A tryptophan at the start of a helix, with a lysine beside it, is the landmark of this site on the headpiece (HP) domain of rat advillin. The binder was an antibody Fv.

Target sequence: ESGPKYYPVEVLLKSQDQELPEDVDPTKKENYLSERDFVSVFGITRGQFVSLPGWKQLQLKKEAGLF

Starting design: VH: EVQLVESGGGLVQPGGSLRLSCAASGFTSDNSVMNWVRQAPGKGLEWVGEIFSVRNRSTTHYAESVKGRFTISRDDSKNSLYLQMNSLKTEDTAVYYCAREPLRDPDAPNPDNYGFPWGQGTTVTVSS VL: DIVMTQTPLSLSVTPGQPASISCKSSQSLVNSYGILHLNWVLQKPGQSPQRLIYEASRRSSGVPDRFSGSGSGTDFTLKISRVEAEDVGVYYCMQSAQPRTFGQGTKLEIK

Backbone model:
Amino acid sequence: ESGPKYYPVEVLLKSQDQELPEDVDPTKKENYLSERDFVSVFGITRGQFVSLPGWKQLQLKKEAGLF
Amino acid sequence: EVQLVESGGGLVQPGGSLRLSCAASGFTSDNSVMNWVRQAPGKGLEWVGEIFSVRNRSTTHYAESVKGRFTISRDDSKNSLYLQMNSLKTEDTAVYYCAREPLRDPDAPNPDNYGFPWGQGTTVTVSS
Amino acid sequence: DIVMTQTPLSLSVTPGQPASISCKSSQSLVNSYGILHLNWVLQKPGQSPQRLIYEASRRSSGVPDRFSGSGSGTDFTLKISRVEAEDVGVYYCMQSAQPRTFGQGTKLEIK
């Protein structure tokens, strides 16, 4: 319970037919990806993503459907 | 060891064009932000533009003073960065540096192993 | 554009004495994960620039520990605890939170 809670990427994708789980912050969906799924979705590690400027983080999230 | 070498500078008349190159070695190109920075004679540093290489997505941004006239591109297969300069003005006279900003990963064994290297610069003179 | 304002623009220091350079940004440089996108760059006479500090307080590889950076949000400081002759040059702050901009530079000289 104290560790991060991850969801499959399909749960987090922008979808007109689905609502996000109640415990997901929709402004930081990327925090709910496992490290493996994070690299698969963004092509960079979570540490690298965190170090990017905000406008680039937003661009990557929009392209991945996680905005 | 990361190395950056600029080339292509020279004398050009106002309204002319030049293409600068920056040859890079000693790092993987897909985890870096490449920058062009210039310094007019006796003046401070002025950022010109950047190009990202995240997953081969090469988003560019430019300083207002060069937007619409300068274009940055990269060729990851040649580990090279380019600056196409069109409609040159006398105020574009400067030493032009390329610089590599690696994407930091705090979990990597050497998260700042290569620093933020700059090349030696190439001089562009725009004069009648 | 984020405007970066440095003070002082010139600094003359006796060797062995401390030096302090201030940099203020017109907008916050923190991203949503708390990373401060503020860098300090030194250009020694006749040389290419080199980065000293990134993320406001982290020293680049090879930078002596007499250099330290601090700050938050919009107010940043570079300190040199004991200035040496090799520290002469122009110091720039540079933000990377948006398309990059530099401060005007602070020229450090030995008196």

Every structure and outcome here reflects how a prediction model saw the interface, and none was measured in a laboratory. Numbering runs sequentially along each chain, not by an antibody scheme. Binder residues are marked VH or VL, and unmarked residues belong to the target.

In the starting design, VH Phe52 and VH His61 lay against the tryptophan, Trp55. CDR-H2 also reached Ile44 and Leu60, CDR-H3 covered Thr45, Gly47 and Gln48, and CDR-L1 met the stretch from Val50 to Pro53.

The first mutant was VL Ala97Gly, at a CDR-L3 alanine that grazed Pro53 and Trp55. Predicted binding was reduced relative to the start. The model gave no reliable pose, so the cause is uncertain, but glycine may have loosened the loop as well as removing a small nonpolar contact.

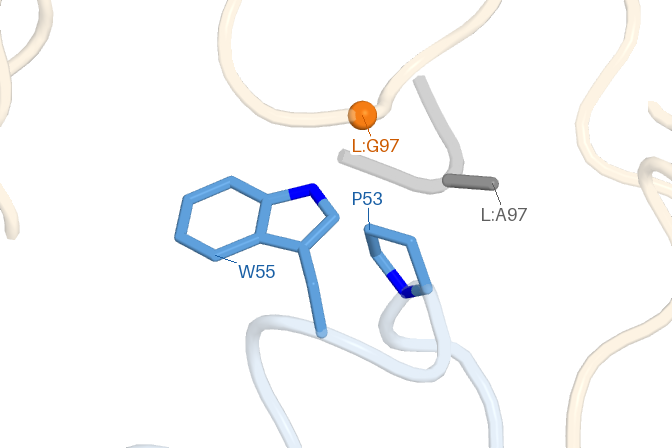
VL Ala97Gly near Pro53 and Trp55, with the old binder laid onto the new pose, the old side chain in gray, the new residue in orange and target residues in blue. Each close-up shows one of several predicted models, with close polar atoms joined by dashes; the text follows the consensus of the predictions, so the two can differ.

VH Arg55Tyr/VH Asp105Gln/VL Asn31Met changed three polar residues. VH Arg55 had hydrogen-bonded to the backbone of Ser40 and Val41, VH Asp105 to Thr45, and VL Asn31 to the backbone of Val50 and Leu52. By the model, this mutant was far less likely to bind than the start, and it could not be placed with confidence. Methionine cannot reproduce an amide's hydrogen bonds, although the loss cannot be assigned to any one mutation.

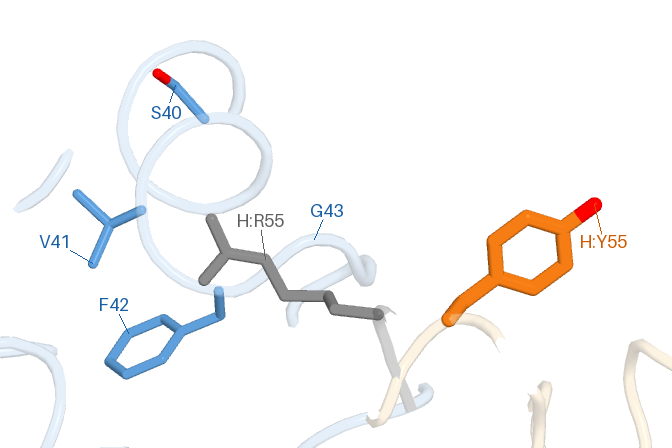
VH Arg55Tyr beside Ser40, Val41, Phe42 and Gly43.

VL His37Thr replaced a CDR-L1 histidine that hydrogen-bonded to the Leu52 backbone and rested against Leu52 and Pro53. The result was a large predicted loss, with no dependable pose. Threonine can also form hydrogen bonds, but it is probably too short to reach the same backbone, and it has no ring to lay against the proline.

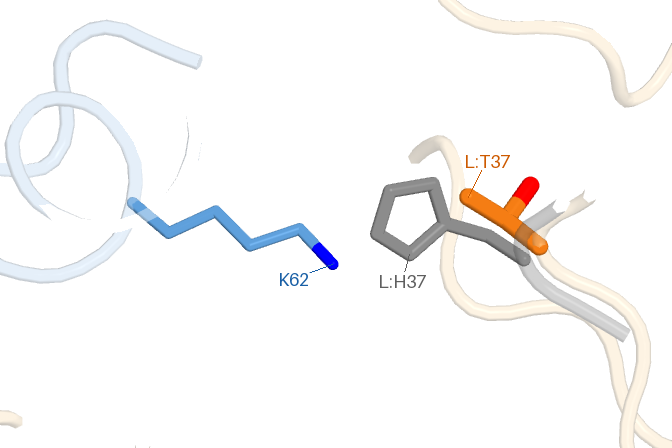
VL His37Thr with Lys62, the old binder overlaid on the new pose.

In CDR-H3, VH Pro106Ala altered a proline that sat against Gly47. This mutant was inferior by the score, and the start remained the best design so far. No trustworthy complex emerged. A glycine leaves a helix surface open to close approach, and the proline may have filled that space while stiffening its own loop.

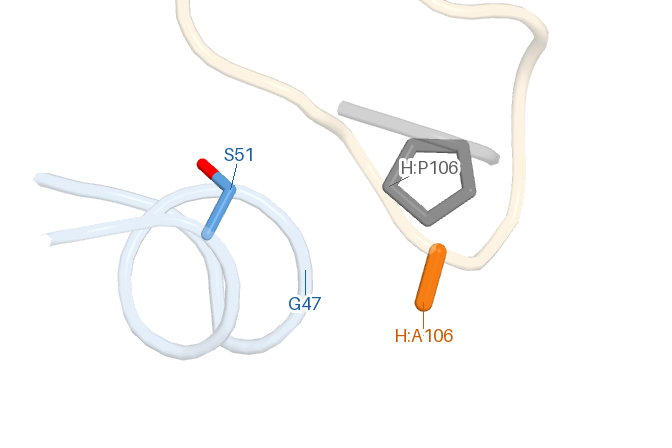
VH Pro106Ala near Gly47 and Ser51.

VL Tyr33Asn exchanged a CDR-L1 tyrosine that hydrogen-bonded to the target's Glu30 and Asn31 and leaned on Val50 and Gln57. It brought a large predicted gain and was carried forward. The asparagine kept the Val50 contact and hydrogen-bonded to Gln57, giving up the tyrosine's polar partners. Elsewhere, hydrogen bonds from VH Arg55 to Val41 and from VH Arg104 to Ser51 disappeared, and VL Arg100 came near the similarly charged Lys56. These contacts do not readily explain the gain; the tyrosine may have held the Fv in a less favorable position.

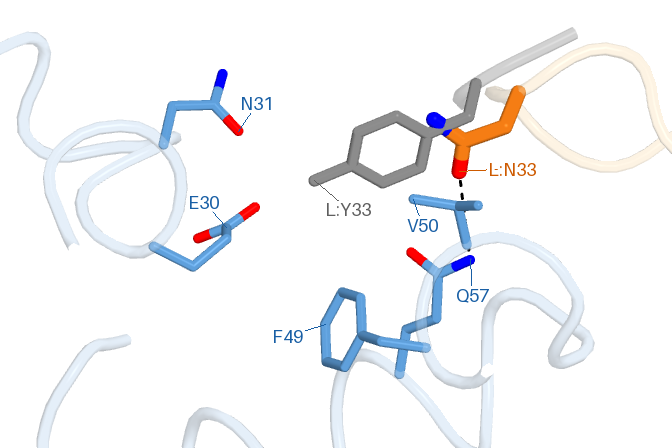
VL Tyr33Asn among the target's Glu30, Asn31, Phe49, Val50 and Gln57.

On that background, VH Leu103Asn/VH Arg104Thr/VH Asp105Tyr rewrote part of CDR-H3. The leucine had packed against Gln48 and made a backbone hydrogen bond with it, while the arginine only skimmed the same helix. The aspartate had hydrogen-bonded to Thr45 and touched Gly47 and Gln48. Predicted binding was sharply reduced, and the model settled on no convincing pose. Losing both the leucine's packing and a small acceptor suited to the threonine hydroxyl is a plausible cause, though the effects were not separated.

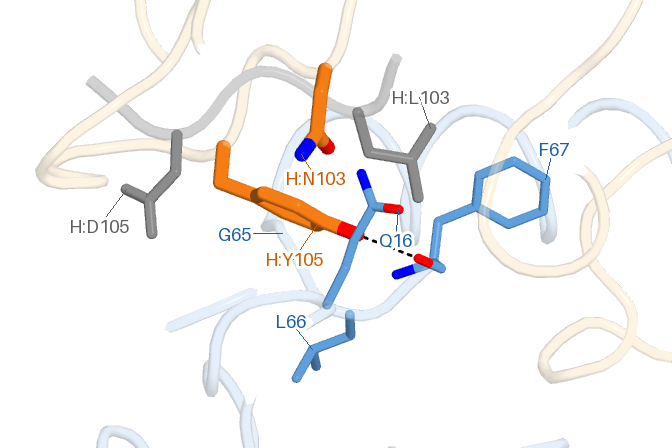
VH Asp105Tyr and VH Leu103Asn with Gln16, Gly65, Leu66 and Phe67, the old binder overlaid on the new pose.

VH Arg57His/VL Asn33Val/VL Ala97Ile involved an arginine then in marginal contact with Glu63, the asparagine at Val50 and Gln57, and an alanine that now made a backbone hydrogen bond with Trp55. By the score, the mutant was far inferior to the best design so far. The histidine found no lasting partner, the valine kept only Val50, and the isoleucine lay on Pro53 without the bond to Trp55. VH Arg55 and VH Thr59 also lost hydrogen bonds. New packing elsewhere apparently failed to make up for the polar contacts, but no single mutation can be blamed.

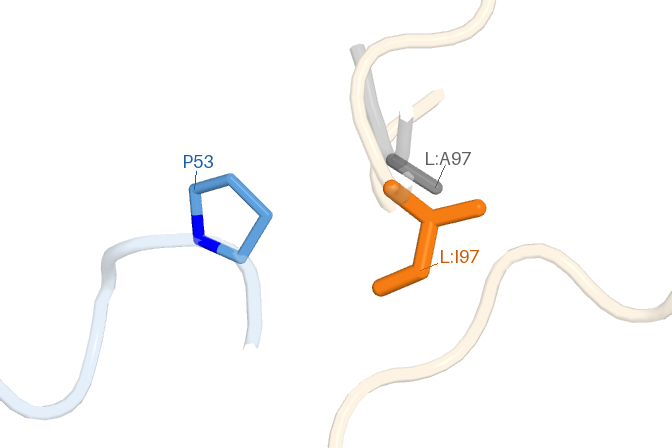
VL Ala97Ile next to Pro53.

VL Asn33Trp put a large aromatic ring in place of the asparagine that touched Val50 and bonded to Gln57. Predicted binding was essentially unchanged, and the asparagine stayed. The tryptophan rested on Val50 without the Gln57 bond, while VH Glu50 gained contact with Trp55 and VH Arg57 with the Phe42 backbone. Neither small size nor that bond therefore seems essential. The tyrosine's disadvantage may instead have involved its reach toward the target's Glu30 and Asn31.

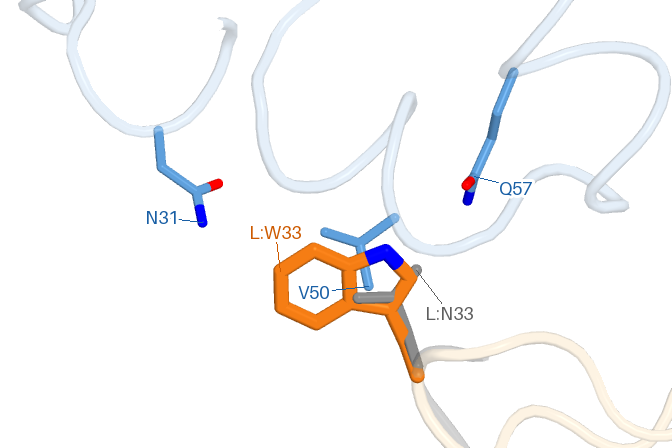
VL Asn33Trp with the target's Asn31, Val50 and Gln57.

VH Phe52Met changed a CDR-H2 ring that by now nestled among Leu52, Lys56, Gln59 and Leu60. The model rated this mutant less likely to bind. Methionine kept those contacts except Gln59, which VH His61 picked up, but VH Asn31 came away from Ile44 and VH Pro106 from Gly47. A flat, rigid ring probably seats this patch better than a flexible chain of similar hydrophobicity.

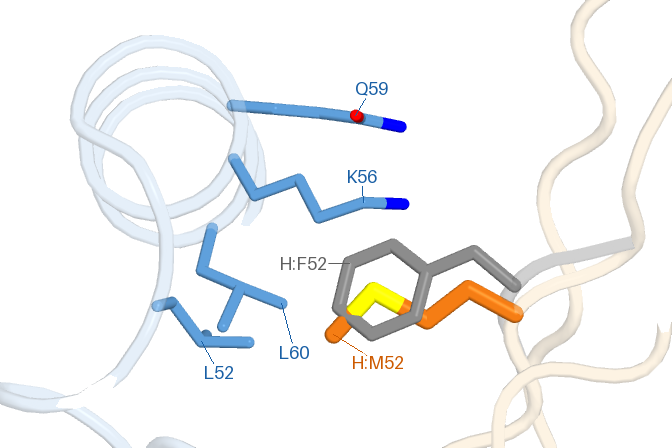
VH Phe52Met amid Leu52, Lys56, Gln59 and Leu60.

VH Arg55Gly removed a side chain that was then hydrogen-bonded to the backbone of Val39 and Ser40. A slight predicted gain made this the best design so far. The glycine merely brushed Gly43, and VL His37 gained a hydrogen bond to the Ser51 backbone. The arginine's bonds may have been worth little against the cost of ordering a long side chain, or glycine may have eased the CDR-H2 turn.

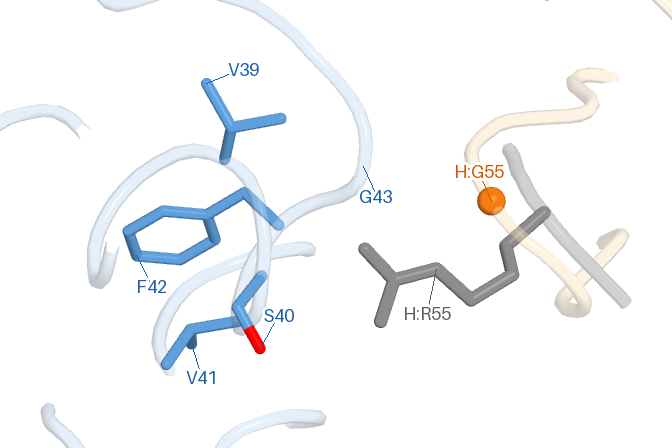
VH Arg55Gly alongside the target segment from Val39 to Gly43.

Next came VH Phe52Asn/VH Val54His/VL Ile35Leu. The phenylalanine had contacted Leu52, Lys56 and Leu60, the valine Ile44 and Leu60, and the isoleucine, only faintly, Val50 and Ser51. Predicted binding fell steeply, leaving no credible pose. Both VH mutations put polar groups where the target offers mostly hydrocarbon, a likely cause, although a contribution from the VL mutation cannot be excluded.

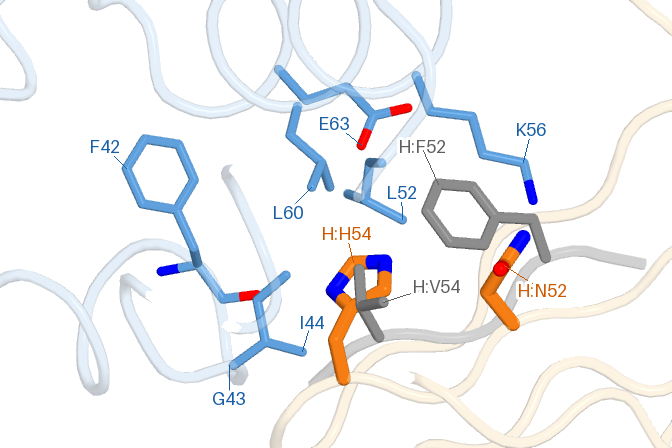
VH Val54His and VH Phe52Asn with target residues including Ile44, Leu52, Lys56 and Leu60.

VH Asn113Leu/VL Pro99Leu/VL Arg100Ile altered both CDR3 loops. The asparagine had no stable target contact, the proline lay against Trp55, and the arginine sat close to Lys56. Predicted binding was improved, and all three mutations were carried forward. VL Leu99 still packed against Trp55, while VH Leu113 and VL Ile100 made no persistent contact with the target. Relief of repulsion near Lys56 is a reasonable explanation, but a better fit at Trp55 or within the Fv could also have contributed.

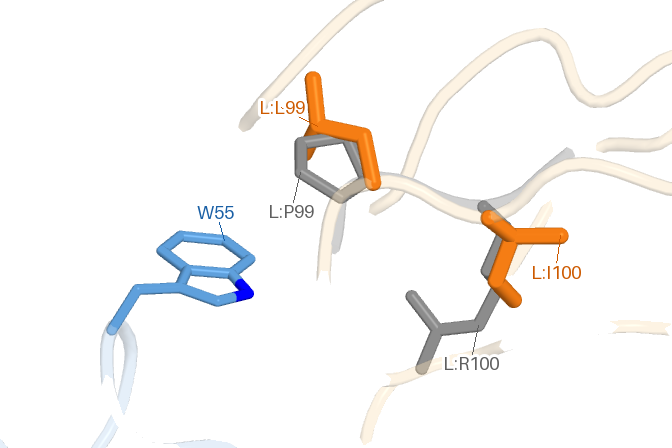
VL Pro99Leu and VL Arg100Ile near Trp55.

In VH Asn31Leu/VH Val33Tyr/VL Leu99Ile, the outgoing asparagine had bonded to the Gly43 backbone and touched Ile44, the valine had just reached Lys56, and the leucine had lain on Trp55. The combination was inferior by the score. VH Leu31 lost steady contact, VH Tyr33 packed against Lys56, and VL Ile99 only grazed Trp55. VH Phe52 also left Gln59 and Leu60, and VH Thr59 lost its bond to Gln59. Together the mutations seem to have unsettled CDR-H2 as well as their own surroundings.

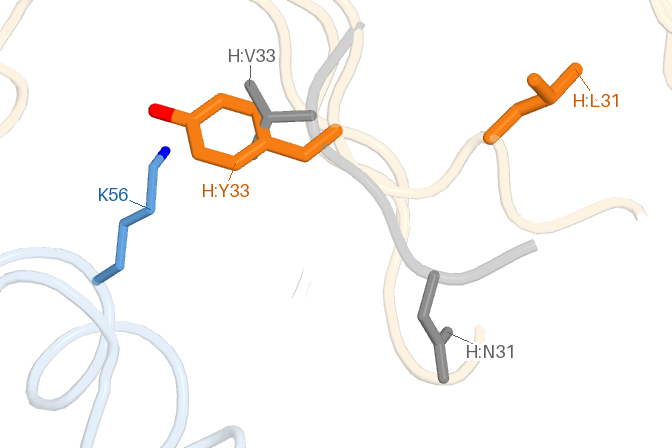
VH Asn31Leu and VH Val33Tyr with Lys56, the old binder overlaid on the new pose.

VH Asp112Glu lengthened an acidic CDR-H3 residue that had no regular partner on the target. The mutant was about as likely to bind, by the model, and was not kept. The glutamate was equally unengaged, which probably explains the indifference. VH Leu103 gained contact with Leu52, while VH Phe52 lost Gln59.

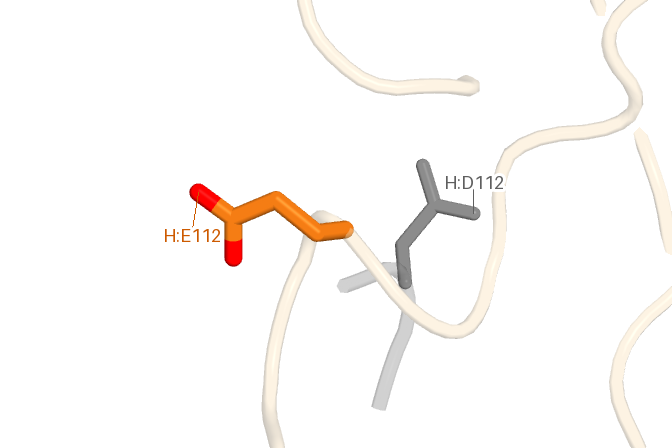
VH Asp112Glu, the old binder overlaid on the new pose, with no target residue near enough to draw.

VH Arg104Gln neutralized a residue in light contact with Gly47, Gln48 and Ser51. There was no clear predicted gain or loss, so the arginine remained. Glutamine skimmed the same residues, suggesting that the charge mattered little. The salt bridge from VH Arg57 to Glu63 and the packing of VL His37 against Leu52 dropped out at no evident net cost.

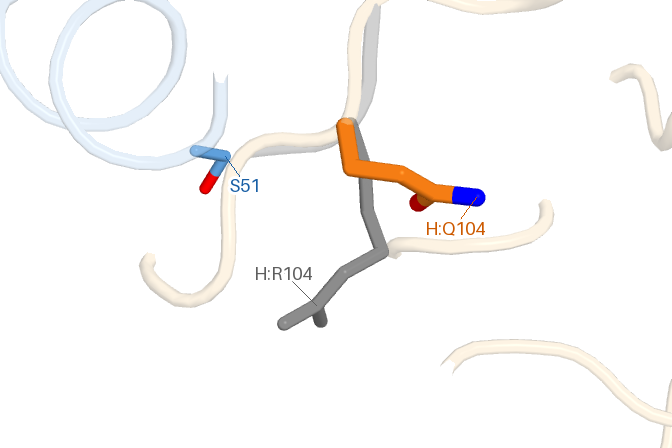
VH Arg104Gln beside Ser51.

The best design overall carried VH Arg55Gly/VH Asn113Leu/VL Tyr33Asn/VL Pro99Leu/VL Arg100Ile. By the model, it was far more likely to bind than the start, though confidence in its interface was only moderate.

Final design: VH: EVQLVESGGGLVQPGGSLRLSCAASGFTSDNSVMNWVRQAPGKGLEWVGEIFSVGNRSTTHYAESVKGRFTISRDDSKNSLYLQMNSLKTEDTAVYYCAREPLRDPDAPNPDLYGFPWGQGTTVTVSS VL: DIVMTQTPLSLSVTPGQPASISCKSSQSLVNSNGILHLNWVLQKPGQSPQRLIYEASRRSSGVPDRFSGSGSGTDFTLKISRVEAEDVGVYYCMQSAQLITFGQGTKLEIK

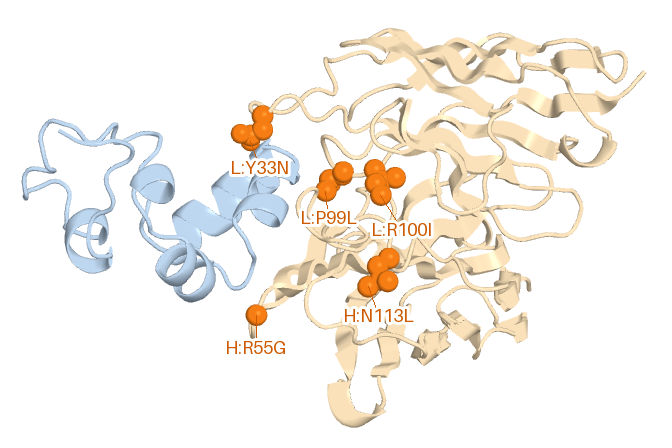
The whole final complex, with the target in pale blue, the binder in pale orange and side chains that differ from the start as orange spheres.

The predictions favor a nonpolar center ringed by hydrogen bonds. At the center, phenylalanine is preferred to methionine at VH 52, against Leu52, Lys56, Gln59 and Leu60, with VH Val54 beside it on Ile44 and Leu60. VH His61 and VL Leu99 flanked Trp55 in the final model, and VL 97, which made a backbone hydrogen bond there, did better as alanine than as glycine. Lys56 paired with VH Glu50, and an uncharged residue at nearby VL 100 appears preferable, though that evidence came from a combined mutant.

Around this center, single mutations support histidine at VL 37 for Leu52 and Pro53, proline at VH 106 over Gly47, and asparagine or tryptophan instead of tyrosine at VL 33 by Val50. Less directly, the predictions favor leucine at VH 103, aspartate at VH 105 for Thr45, and asparagines at VH 31 and VL 31 to bond with the target's backbone. Glycine is slightly preferred to arginine at VH 55, while VH 104 and VH 112 each tolerated the substitution tried. The modelled losses argue against making the central patch polar, shortening VL His37 to threonine, or replacing several of the short hydrogen-bonding residues at once.